# Single-residue edits to an antibody Fv against serine O-acetyltransferase

The surface covered by the antibody Fv consisted mostly of loops of the target, serine O-acetyltransferase from Sphingomonas sp., together with a helical stretch near the N-terminus. It mixed aromatic and glycine-containing patches with exposed arginines and aspartates. All structures and changes in binding described here were predicted by computer, and none was measured.

Target sequence: MSAWRADLVACGRRPSVGQATVAWFLSPGFALACHYRAAHWAVARGRWGRVLALLIERRMIARFGCHVSAQARIGPGVRFPHPLGIVIGEGGFVGSRATIYQGVTLGRRWVEVADYPRLGDGVTLFCGATLLGAVFVPDGETIGAQRLMLGAAGREAASGARSPRAAAGLPV

Starting design: VH: EVKLVESGGGLVQPGGSLSLSCAASGFTFSEYHMTWVRQPPGKALEWLALIKSKEFIYTTEYSASVKGRFTISRDNSQSILYLQMNALRAEDSATYYCTRYDVFETKMDYWGQGTTLTVSS VL: DIQMTQSPASLSVSVGETVTITCRATKNVENFLAWYQQKQGRSPQLLVYAADNLADGVPSRFSGSGSGTQFSLRINSLQSEDFGNYYCQHNLDRPWTFGGGTKLEIK

Predicted structure:
Amino acid sequence: MSAWRADLVACGRRPSVGQATVAWFLSPGFALACHYRAAHWAVARGRWGRVLALLIERRMIARFGCHVSAQARIGPGVRFPHPLGIVIGEGGFVGSRATIYQGVTLGRRWVEVADYPRLGDGVTLFCGATLLGAVFVPDGETIGAQRLMLGAAGREAASGARSPRAAAGLPV
Amino acid sequence: EVKLVESGGGLVQPGGSLSLSCAASGFTFSEYHMTWVRQPPGKALEWLALIKSKEFIYTTEYSASVKGRFTISRDNSQSILYLQMNALRAEDSATYYCTRYDVFETKMDYWGQGTTLTVSS
Amino acid sequence: DIQMTQSPASLSVSVGETVTITCRATKNVENFLAWYQQKQGRSPQLLVYAADNLADGVPSRFSGSGSGTQFSLRINSLQSEDFGNYYCQHNLDRPWTFGGGTKLEIK
Repeated sequence: MSAWRADLVACGRRPSVGQATVAWFLSPGFALACHYRAAHWAVARGRWGRVLALLIERRMIARFGCHVSAQARIGPGVRFPHPLGIVIGEGGFVGSRATIYQGVTLGRRWVEVADYPRLGDGVTLFCGATLLGAVFVPDGETIGAQRLMLGAAGREAASGARSPRAAAGLPV
Repeated sequence: EVKLVESGGGLVQPGGSLSLSCAASGFTFSEYHMTWVRQPPGKALEWLALIKSKEFIYTTEYSASVKGRFTISRDNSQSILYLQMNALRAEDSATYYCTRYDVFETKMDYWGQGTTLTVSS
Repeated sequence: DIQMTQSPASLSVSVGETVTITCRATKNVENFLAWYQQKQGRSPQLLVYAADNLADGVPSRFSGSGSGTQFSLRINSLQSEDFGNYYCQHNLDRPWTFGGGTKLEIK
């Protein structure tokens, strides 16, 4: 659970409790990351931990207009330059050193299919980028503003339909 | 108990080939990145290759010193990591270690005992 | 590529002393830095990860510090089992690179 120190260093600060306290008040992106880290820690700690995680998620929504699920897996060193309107669903899987701008969504493509995006290390998602379903983003990639990427495999498996794009692993 | 055991080292001639394996146990193998690191006798460690976990669809990366000659692969059903080494050179002589990499803790936390490759001219 | 410069290359010290080993990166590696101990004839063992976190089972006399381009490993009250080689390693971008090592010997 040392990821908050990496998040702090990613903001350009020394990894100390004093610097974390300053960043909590002065760096809202770090504060969002801390809410996620606390919720993620809590969600693994039984019934009361799950309740605490839900309360932290509610505070996250109320304070930032963001919902980063406690169940999401986000590597250390995450940056949120503008922590506004970000949604990362419970199956989101993000490597280390990601930079996630405002209005980004990582979620399901289909309500009934629990497939989520998986992002490598050092990925940058520019504002409004929307990744839905089983989308894979390689290390170091930059996803442009307002880009829509859709995973195909889950709905097509559920519907019984086949798609050449899904068979090739391409976004739909 | 996490355990990594390398095997397959030996003596080869320059230009030859050899395949190393690493048997993994005590953890869910497919959930971790796996790496190979080597150490020439009396020298520092050198990272060689990485193969990613299932979540990253097992993509691979190589150091420049071995790219094109070495191939990292994994058998997730048997929990075995492989390193296929081709076009071997004298400078490839080293002890080879497999290691497990935890993306979220950013650590290579478990190392095997190593297997030794000697490339003699 | 990011290069790691480790100093000193060797130290000759007595049991009970405190030593500090330093590591400099050519580029900001944030806190993605690890320290390893390798005793003669053995495989490396993780001591410190993410610059300042002790690995499981590592005695509290070991500590890591630093961020960015400069890092230190400190060993307080050195014990006879602490002699051997020490390596730093960054794990920011691939290729991951190791320092040249520090040999810690009994005086």

Binder residues carry the prefix H: (heavy chain) or L: (light chain), and target residues have none. Numbering is sequential along each chain. In the starting model, the heavy chain lay over Phe93, Phe136 and the loop from Arg73 to Pro76, while the light chain covered the helical stretch and Arg97. Both chains reached Asp139. Each mutant was made from, and compared with, the best design up to that point, called the working design.

## 1. L:N91D

The edit L:N91D, in CDR-L3, made the modelled interaction stronger. Neither the asparagine nor the aspartate kept a steady contact with the target, so the contacts did not explain the gain. An indirect effect on loop shape or local charge was possible. L:Asp91 entered the working design.

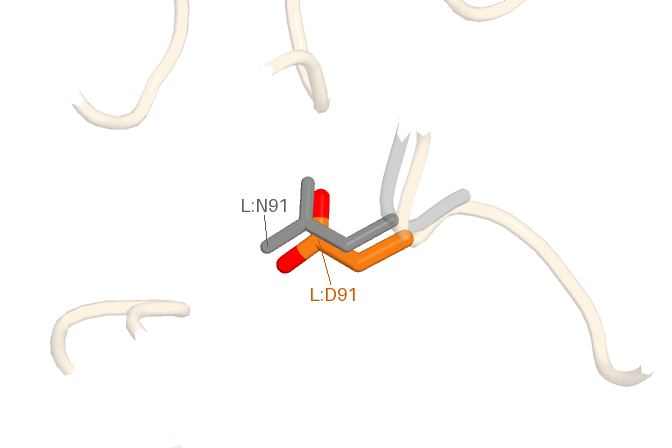
L:N91D, with no target residue near enough to be drawn; in the close-ups, the old side chain is gray, the new one orange and target residues blue. Here and below, any dashes link polar atoms that lie close in one sampled model; the description keeps to bonds found in a majority of the models.

## 2. L:D93Y

With L:D93Y, also in CDR-L3, the modelled interaction became much weaker. L:Asp93 had formed a salt bridge with Arg97, whereas the tyrosine mutant could not be placed reliably on the target. Exchanging a small carboxylate for a large neutral ring probably deprived the arginine of an important partner. The aspartate was retained.

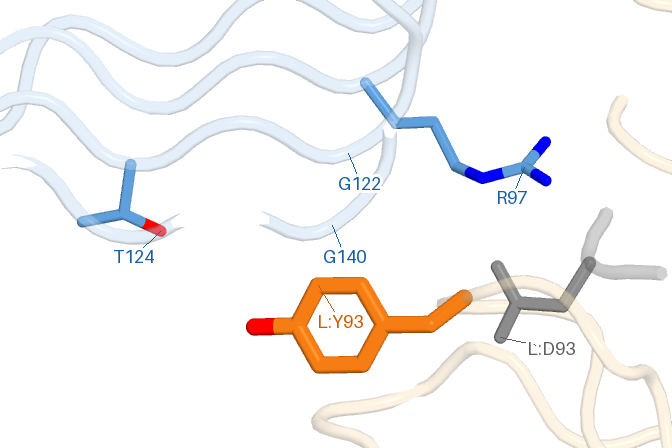
L:D93Y with target Arg97, Gly122, Thr124 and Gly140.

## 3. L:F32W

L:F32W, in CDR-L1, greatly weakened the modelled interaction. The phenylalanine had rested against Pro76, Ser96 and Arg97, and no dependable arrangement of the complex emerged with tryptophan. The larger indole may have fitted poorly against this part of the loop surface. The edit was dropped.

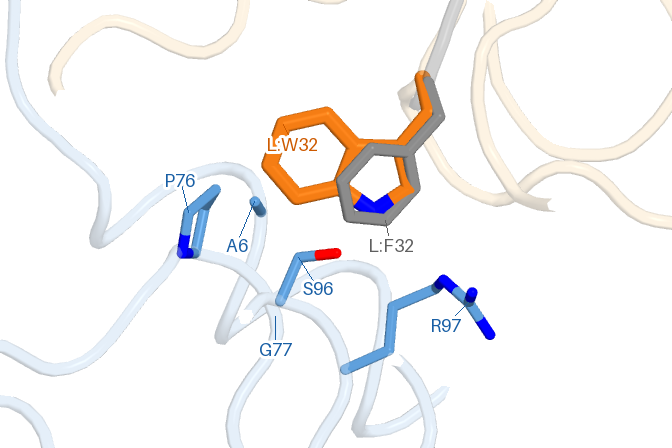
L:F32W laid onto the earlier design's pose, with target Ala6, Pro76, Gly77, Ser96 and Arg97.

## 4. L:D93W

The modelled interaction was far weaker after L:D93W in CDR-L3. The edit removed the carboxylate that paired with Arg97, and the position of the Fv became uncertain. Aromatic rings can stack against arginine, but neither tryptophan nor tyrosine appeared able to replace the salt bridge here. The working design was unchanged.

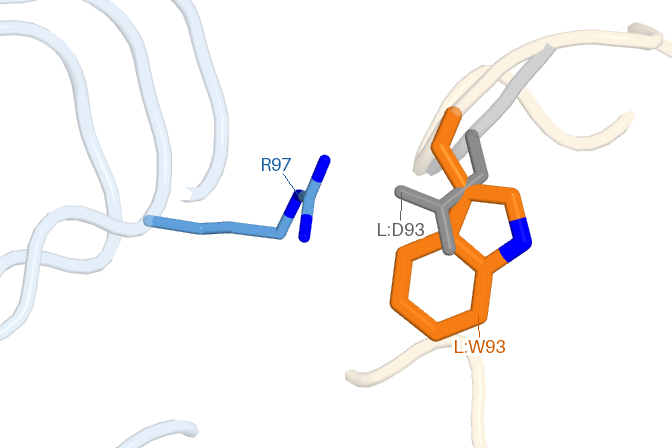
L:D93W superimposed on the earlier design's pose, beside target Arg97.

## 5. L:N53D

L:N53D, in CDR-L2, strengthened the modelled interaction. In the working design, the asparagine had made a hydrogen bond to Arg5. The aspartate formed a salt bridge with that arginine and a hydrogen bond to Ser2. Adding negative charge with almost no change in size plausibly suited this basic end of the target. The edit was carried forward alongside L:N91D.

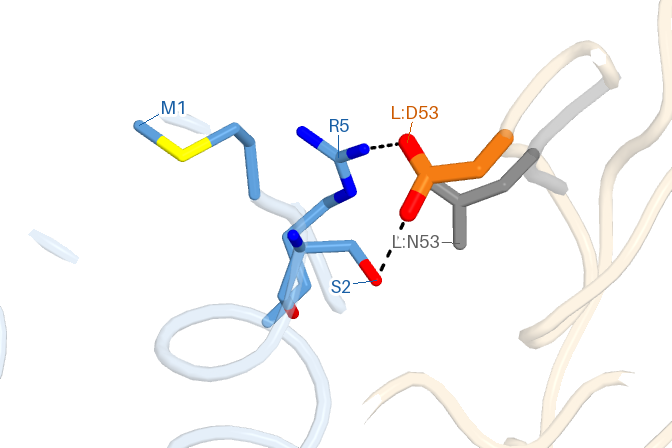
L:N53D with target Met1, Ser2 and Arg5.

## 6. L:-to-H: interface: H:E55A

After H:E55A, in CDR-H2, the modelled interaction was about as strong as before. The glutamate had lain against Phe93 and Arg118 and formed a salt bridge with the latter, while alanine touched only Phe93. The pairing with Arg118 therefore seemed to contribute little, perhaps because water competes well for exposed charges. The edit was not adopted.

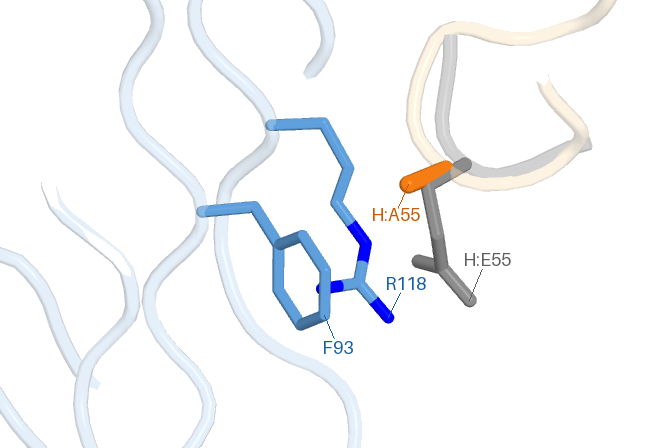
H:E55A with target Phe93 and Arg118.

## 7. L:F32W

Introduced into the working design that now contained L:Asp53, L:F32W again made the modelled interaction much weaker. This time the tryptophan could be placed, and it met Pro76, Ser96 and Arg97 just as phenylalanine had. The changes lay around it: L:Glu30 lost its packing against Arg97, L:Asn31 shifted from Ala6 to Val9, and L:Asp52 no longer packed against Arg5. The bulkier ring may have unsettled the seating of the light chain. L:Phe32 stayed.

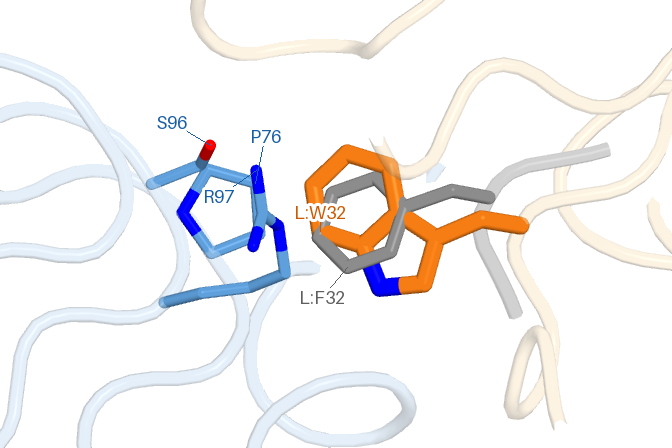
L:F32W with target Pro76, Ser96 and Arg97.

## 8. L:D53Y

A weaker modelled interaction followed L:D53Y in CDR-L2. The aspartate's salt bridge with Arg5 and hydrogen bond to Ser2 gave way to a tyrosine that lay against Met1, Ser2 and Arg5 and hydrogen-bonded to the Met1 backbone. Neighbouring L:Asp52 lost its packing against Arg5. The ring's broader contact apparently did not offset these losses, and the edit was discarded.

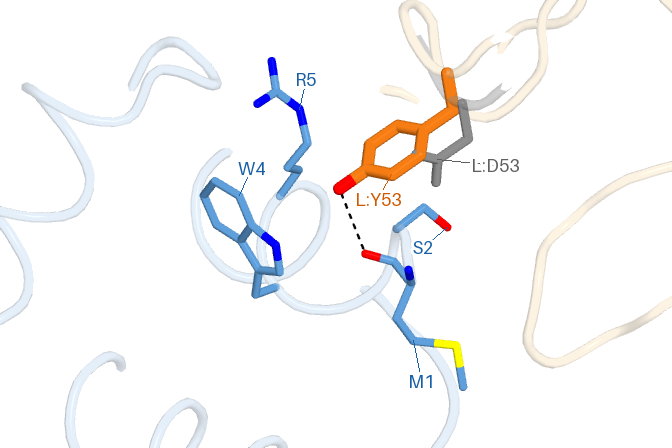
L:D53Y with target Met1, Ser2, Trp4 and Arg5.

## 9. H:E55Y

H:E55Y, in CDR-H2, left the modelled interaction essentially unchanged. Tyrosine preserved the glutamate's packing against Phe93 and Arg118 but could not form its salt bridge. Together with the alanine mutant, this suggested a position tolerant of changes in both size and charge. H:Glu55 remained in the working design.

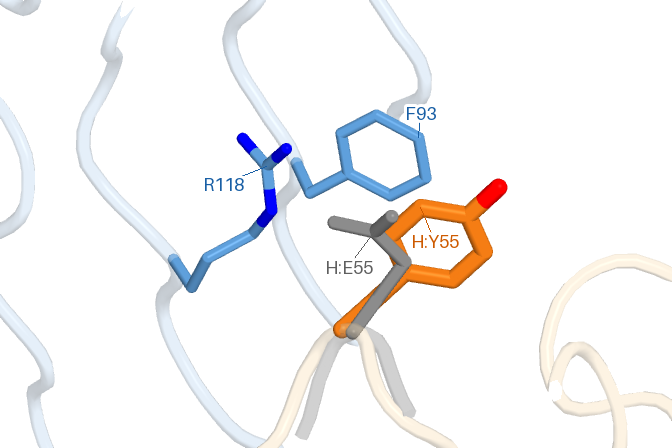
H:E55Y with target Phe93 and Arg118.

## 10. L:D93L

The CDR-L3 edit L:D93L weakened the modelled interaction. Leucine only grazed Arg97, where aspartate had formed a salt bridge. Because leucine branches like aspartate but is nonpolar, the result pointed to a role for the charge itself. The loss was smaller than with the aromatic residues, whose bulk may have added a further penalty. The aspartate was kept.

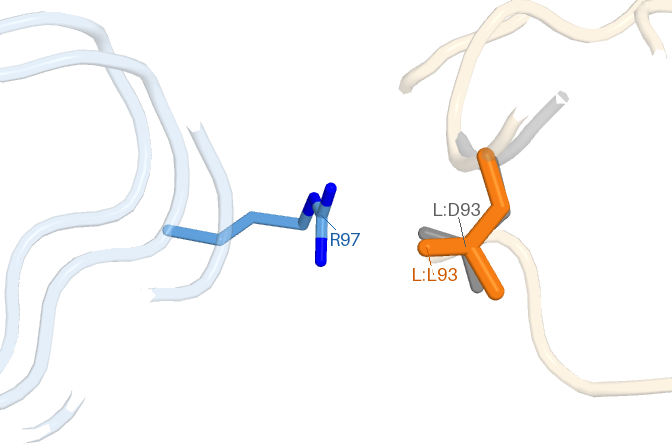
L:D93L beside target Arg97.

## 11. L:L92F

With L:L92F, in CDR-L3, the modelled interaction grew stronger. Both leucine and phenylalanine packed against Arg97 and hydrogen-bonded to it through the backbone, although L:Glu30 lost its packing against that arginine in the mutant. The contacts alone thus did not account for the gain. A flat ring may have offered the arginine a better surface while adjacent L:Asp93 supplied the opposite charge. L:Phe92 joined the working design.

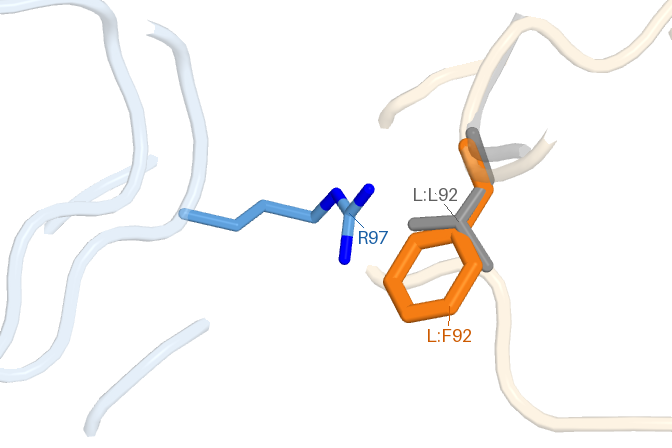
L:L92F beside target Arg97.

## 12. L:F32I

L:F32I, in CDR-L1, left the modelled interaction far weaker. Phenylalanine had covered Pro76, Ser96 and Arg97, but the isoleucine mutant had no well-defined position on the target. Since a smaller branched side chain and a larger ring both fared badly, this site probably required the shape of phenylalanine as well as its hydrophobicity. The edit was set aside.

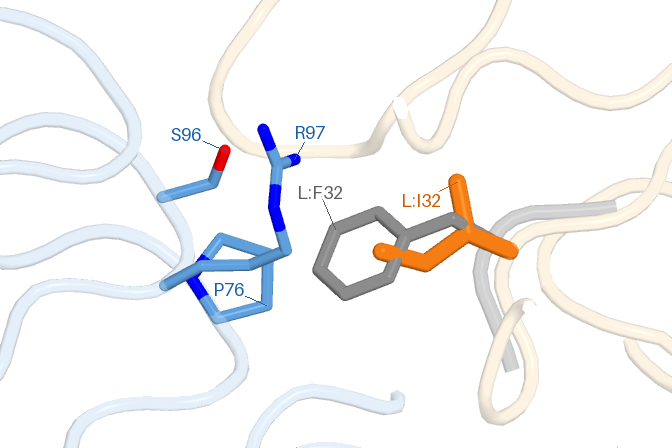
L:F32I with target Pro76, Ser96 and Arg97.

## 13. L:D53M

The modelled interaction held about level with L:D53M in CDR-L2. In the current working design, L:Asp53 only brushed Met1 and Ser2 and no longer showed its salt bridge with Arg5. Methionine packed against Ser2. The earlier ion pair therefore seemed not to be a fixed feature of the interface, and a flexible neutral side chain could stand in at this stage. L:Asp53 was retained.

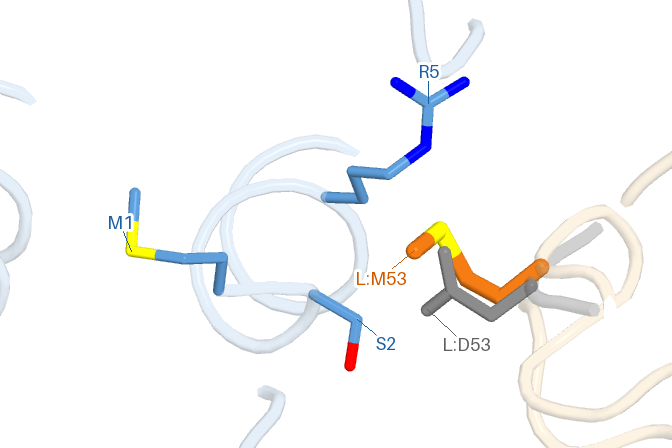
L:D53M with target Met1, Ser2 and Arg5.

## 14. H:K52D

Reversing a charge in CDR-H2 with H:K52D made the modelled interaction much weaker. The lysine had formed a salt bridge with Asp139, and the mutant gave no trustworthy model of the complex. Repulsion was a likely cause, since the edit introduced a carboxylate near Asp139, which already had H:Glu61 close by. The lysine stayed.

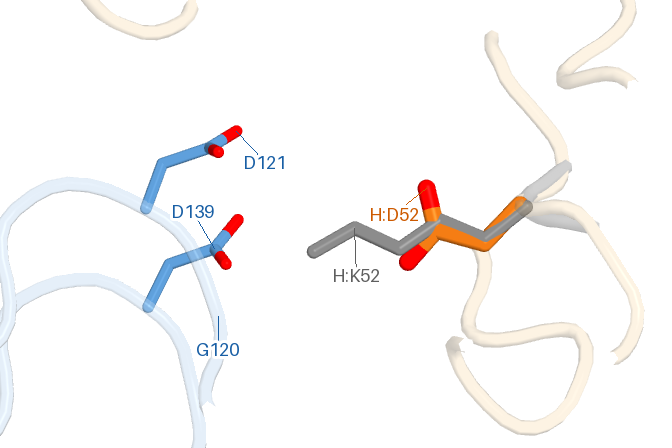
H:K52D laid onto the earlier design's pose, with target Gly120, Asp121 and Asp139.

## 15. L:Y49R

The framework edit L:Y49R made no appreciable difference to the modelled interaction. Tyrosine had lacked a steady target contact, whereas arginine reached Ser2 with a hydrogen bond. Elsewhere, H:Phe56 gained packing against Val94 and Gly95. These additions brought no evident benefit, for reasons the contacts did not reveal, and the edit was not kept.

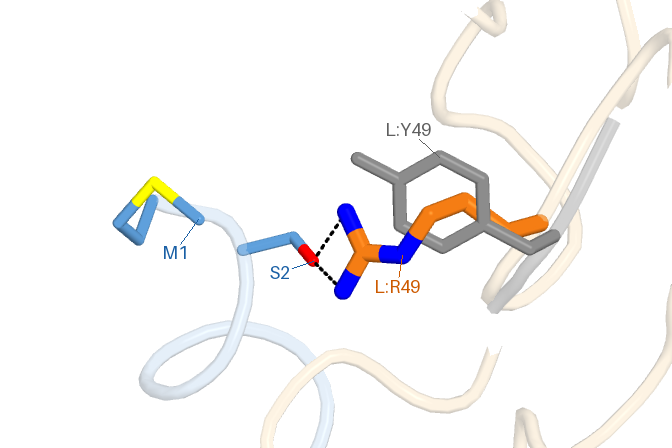
L:Y49R with target Met1 and Ser2.

## 16. H:K52Y

H:K52Y, in CDR-H2, sharply weakened the modelled interaction. The residue that had paired with Asp139 became neutral, and the Fv could not be positioned with confidence. Tyrosine introduced no negative charge, so loss of the lysine's salt bridge, perhaps with poor accommodation of the ring, appeared sufficient to do the damage. The edit was rejected.

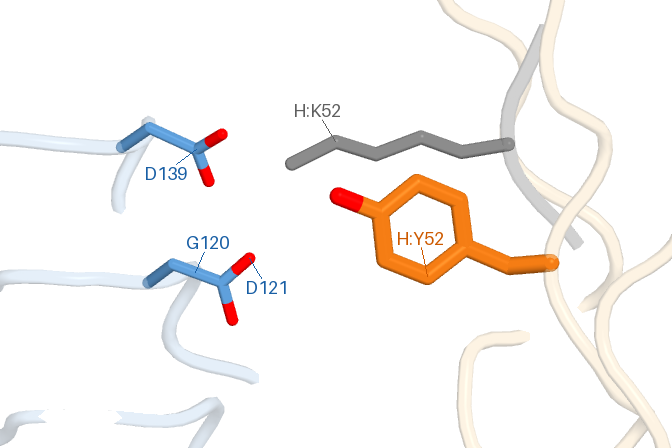
H:K52Y with target Gly120, Asp121 and Asp139.

## 17. H:K52R

The modelled interaction became weaker with H:K52R in CDR-H2, though less so than with aspartate or tyrosine. Arginine maintained the salt bridge with Asp139, and H:Phe56 gained packing against Phe93, so no lost contact explained the decline. The broad guanidinium group may have fitted less well than lysine's compact amine. H:Lys52 was retained.

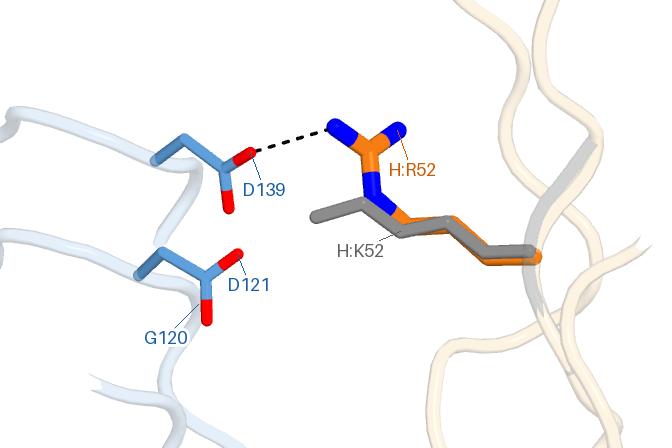
H:K52R with target Gly120, Asp121 and Asp139.

## The best design and the target's preferences

The best design overall was mutant 11, which combined L:N91D, L:N53D and L:L92F. Its modelled interaction was much stronger than that of the starting design, and its interface was predicted with confidence.

Final design: VH: EVKLVESGGGLVQPGGSLSLSCAASGFTFSEYHMTWVRQPPGKALEWLALIKSKEFIYTTEYSASVKGRFTISRDNSQSILYLQMNALRAEDSATYYCTRYDVFETKMDYWGQGTTLTVSS VL: DIQMTQSPASLSVSVGETVTITCRATKNVENFLAWYQQKQGRSPQLLVYAADDLADGVPSRFSGSGSGTQFSLRINSLQSEDFGNYYCQHDFDRPWTFGGGTKLEIK

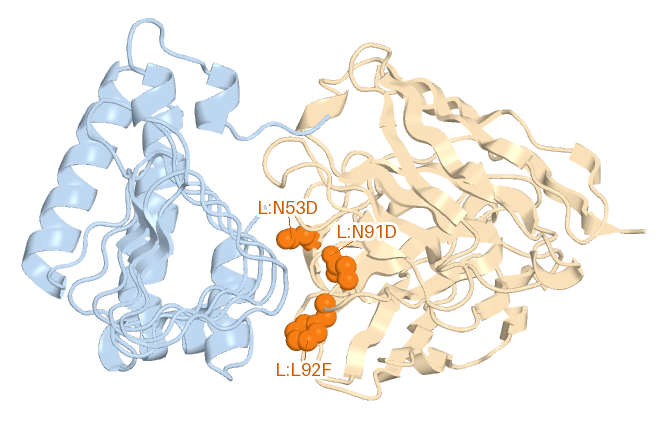
The whole final complex, with the target pale blue, the binder pale orange and the side chains that differ from the start as orange spheres.

Around Arg97, the predictions favored a carboxylate at L:93, phenylalanine over leucine at L:92, and phenylalanine at L:32, where the ring also covered Pro76 and Ser96. Opposite Asp139, they favored a positive charge at H:52, with lysine preferred to arginine. Aspartate was favored over asparagine at L:91 and L:53, although neither position held a steady contact in the final model and methionine did about as well at L:53.

Other contacts in the final model went untested. H:Phe104 covered Arg73, Ile74, Gly75 and Phe93, and H:Ile57 and H:Thr59 lay against Phe136. Salt bridges joined L:Asp52 to Arg5, L:Glu30 to Arg79, and L:Arg94 to Asp121 and Asp139.

The edits tried at H:55 and L:49 offered no predicted gain. The predictions argued against removing the charge at L:93 or H:52, placing tryptophan or isoleucine at L:32, and putting tyrosine at L:53. Overall, they favored closely fitted phenyl rings and well-matched charges at Arg97 and Asp139 over simply adding contacts.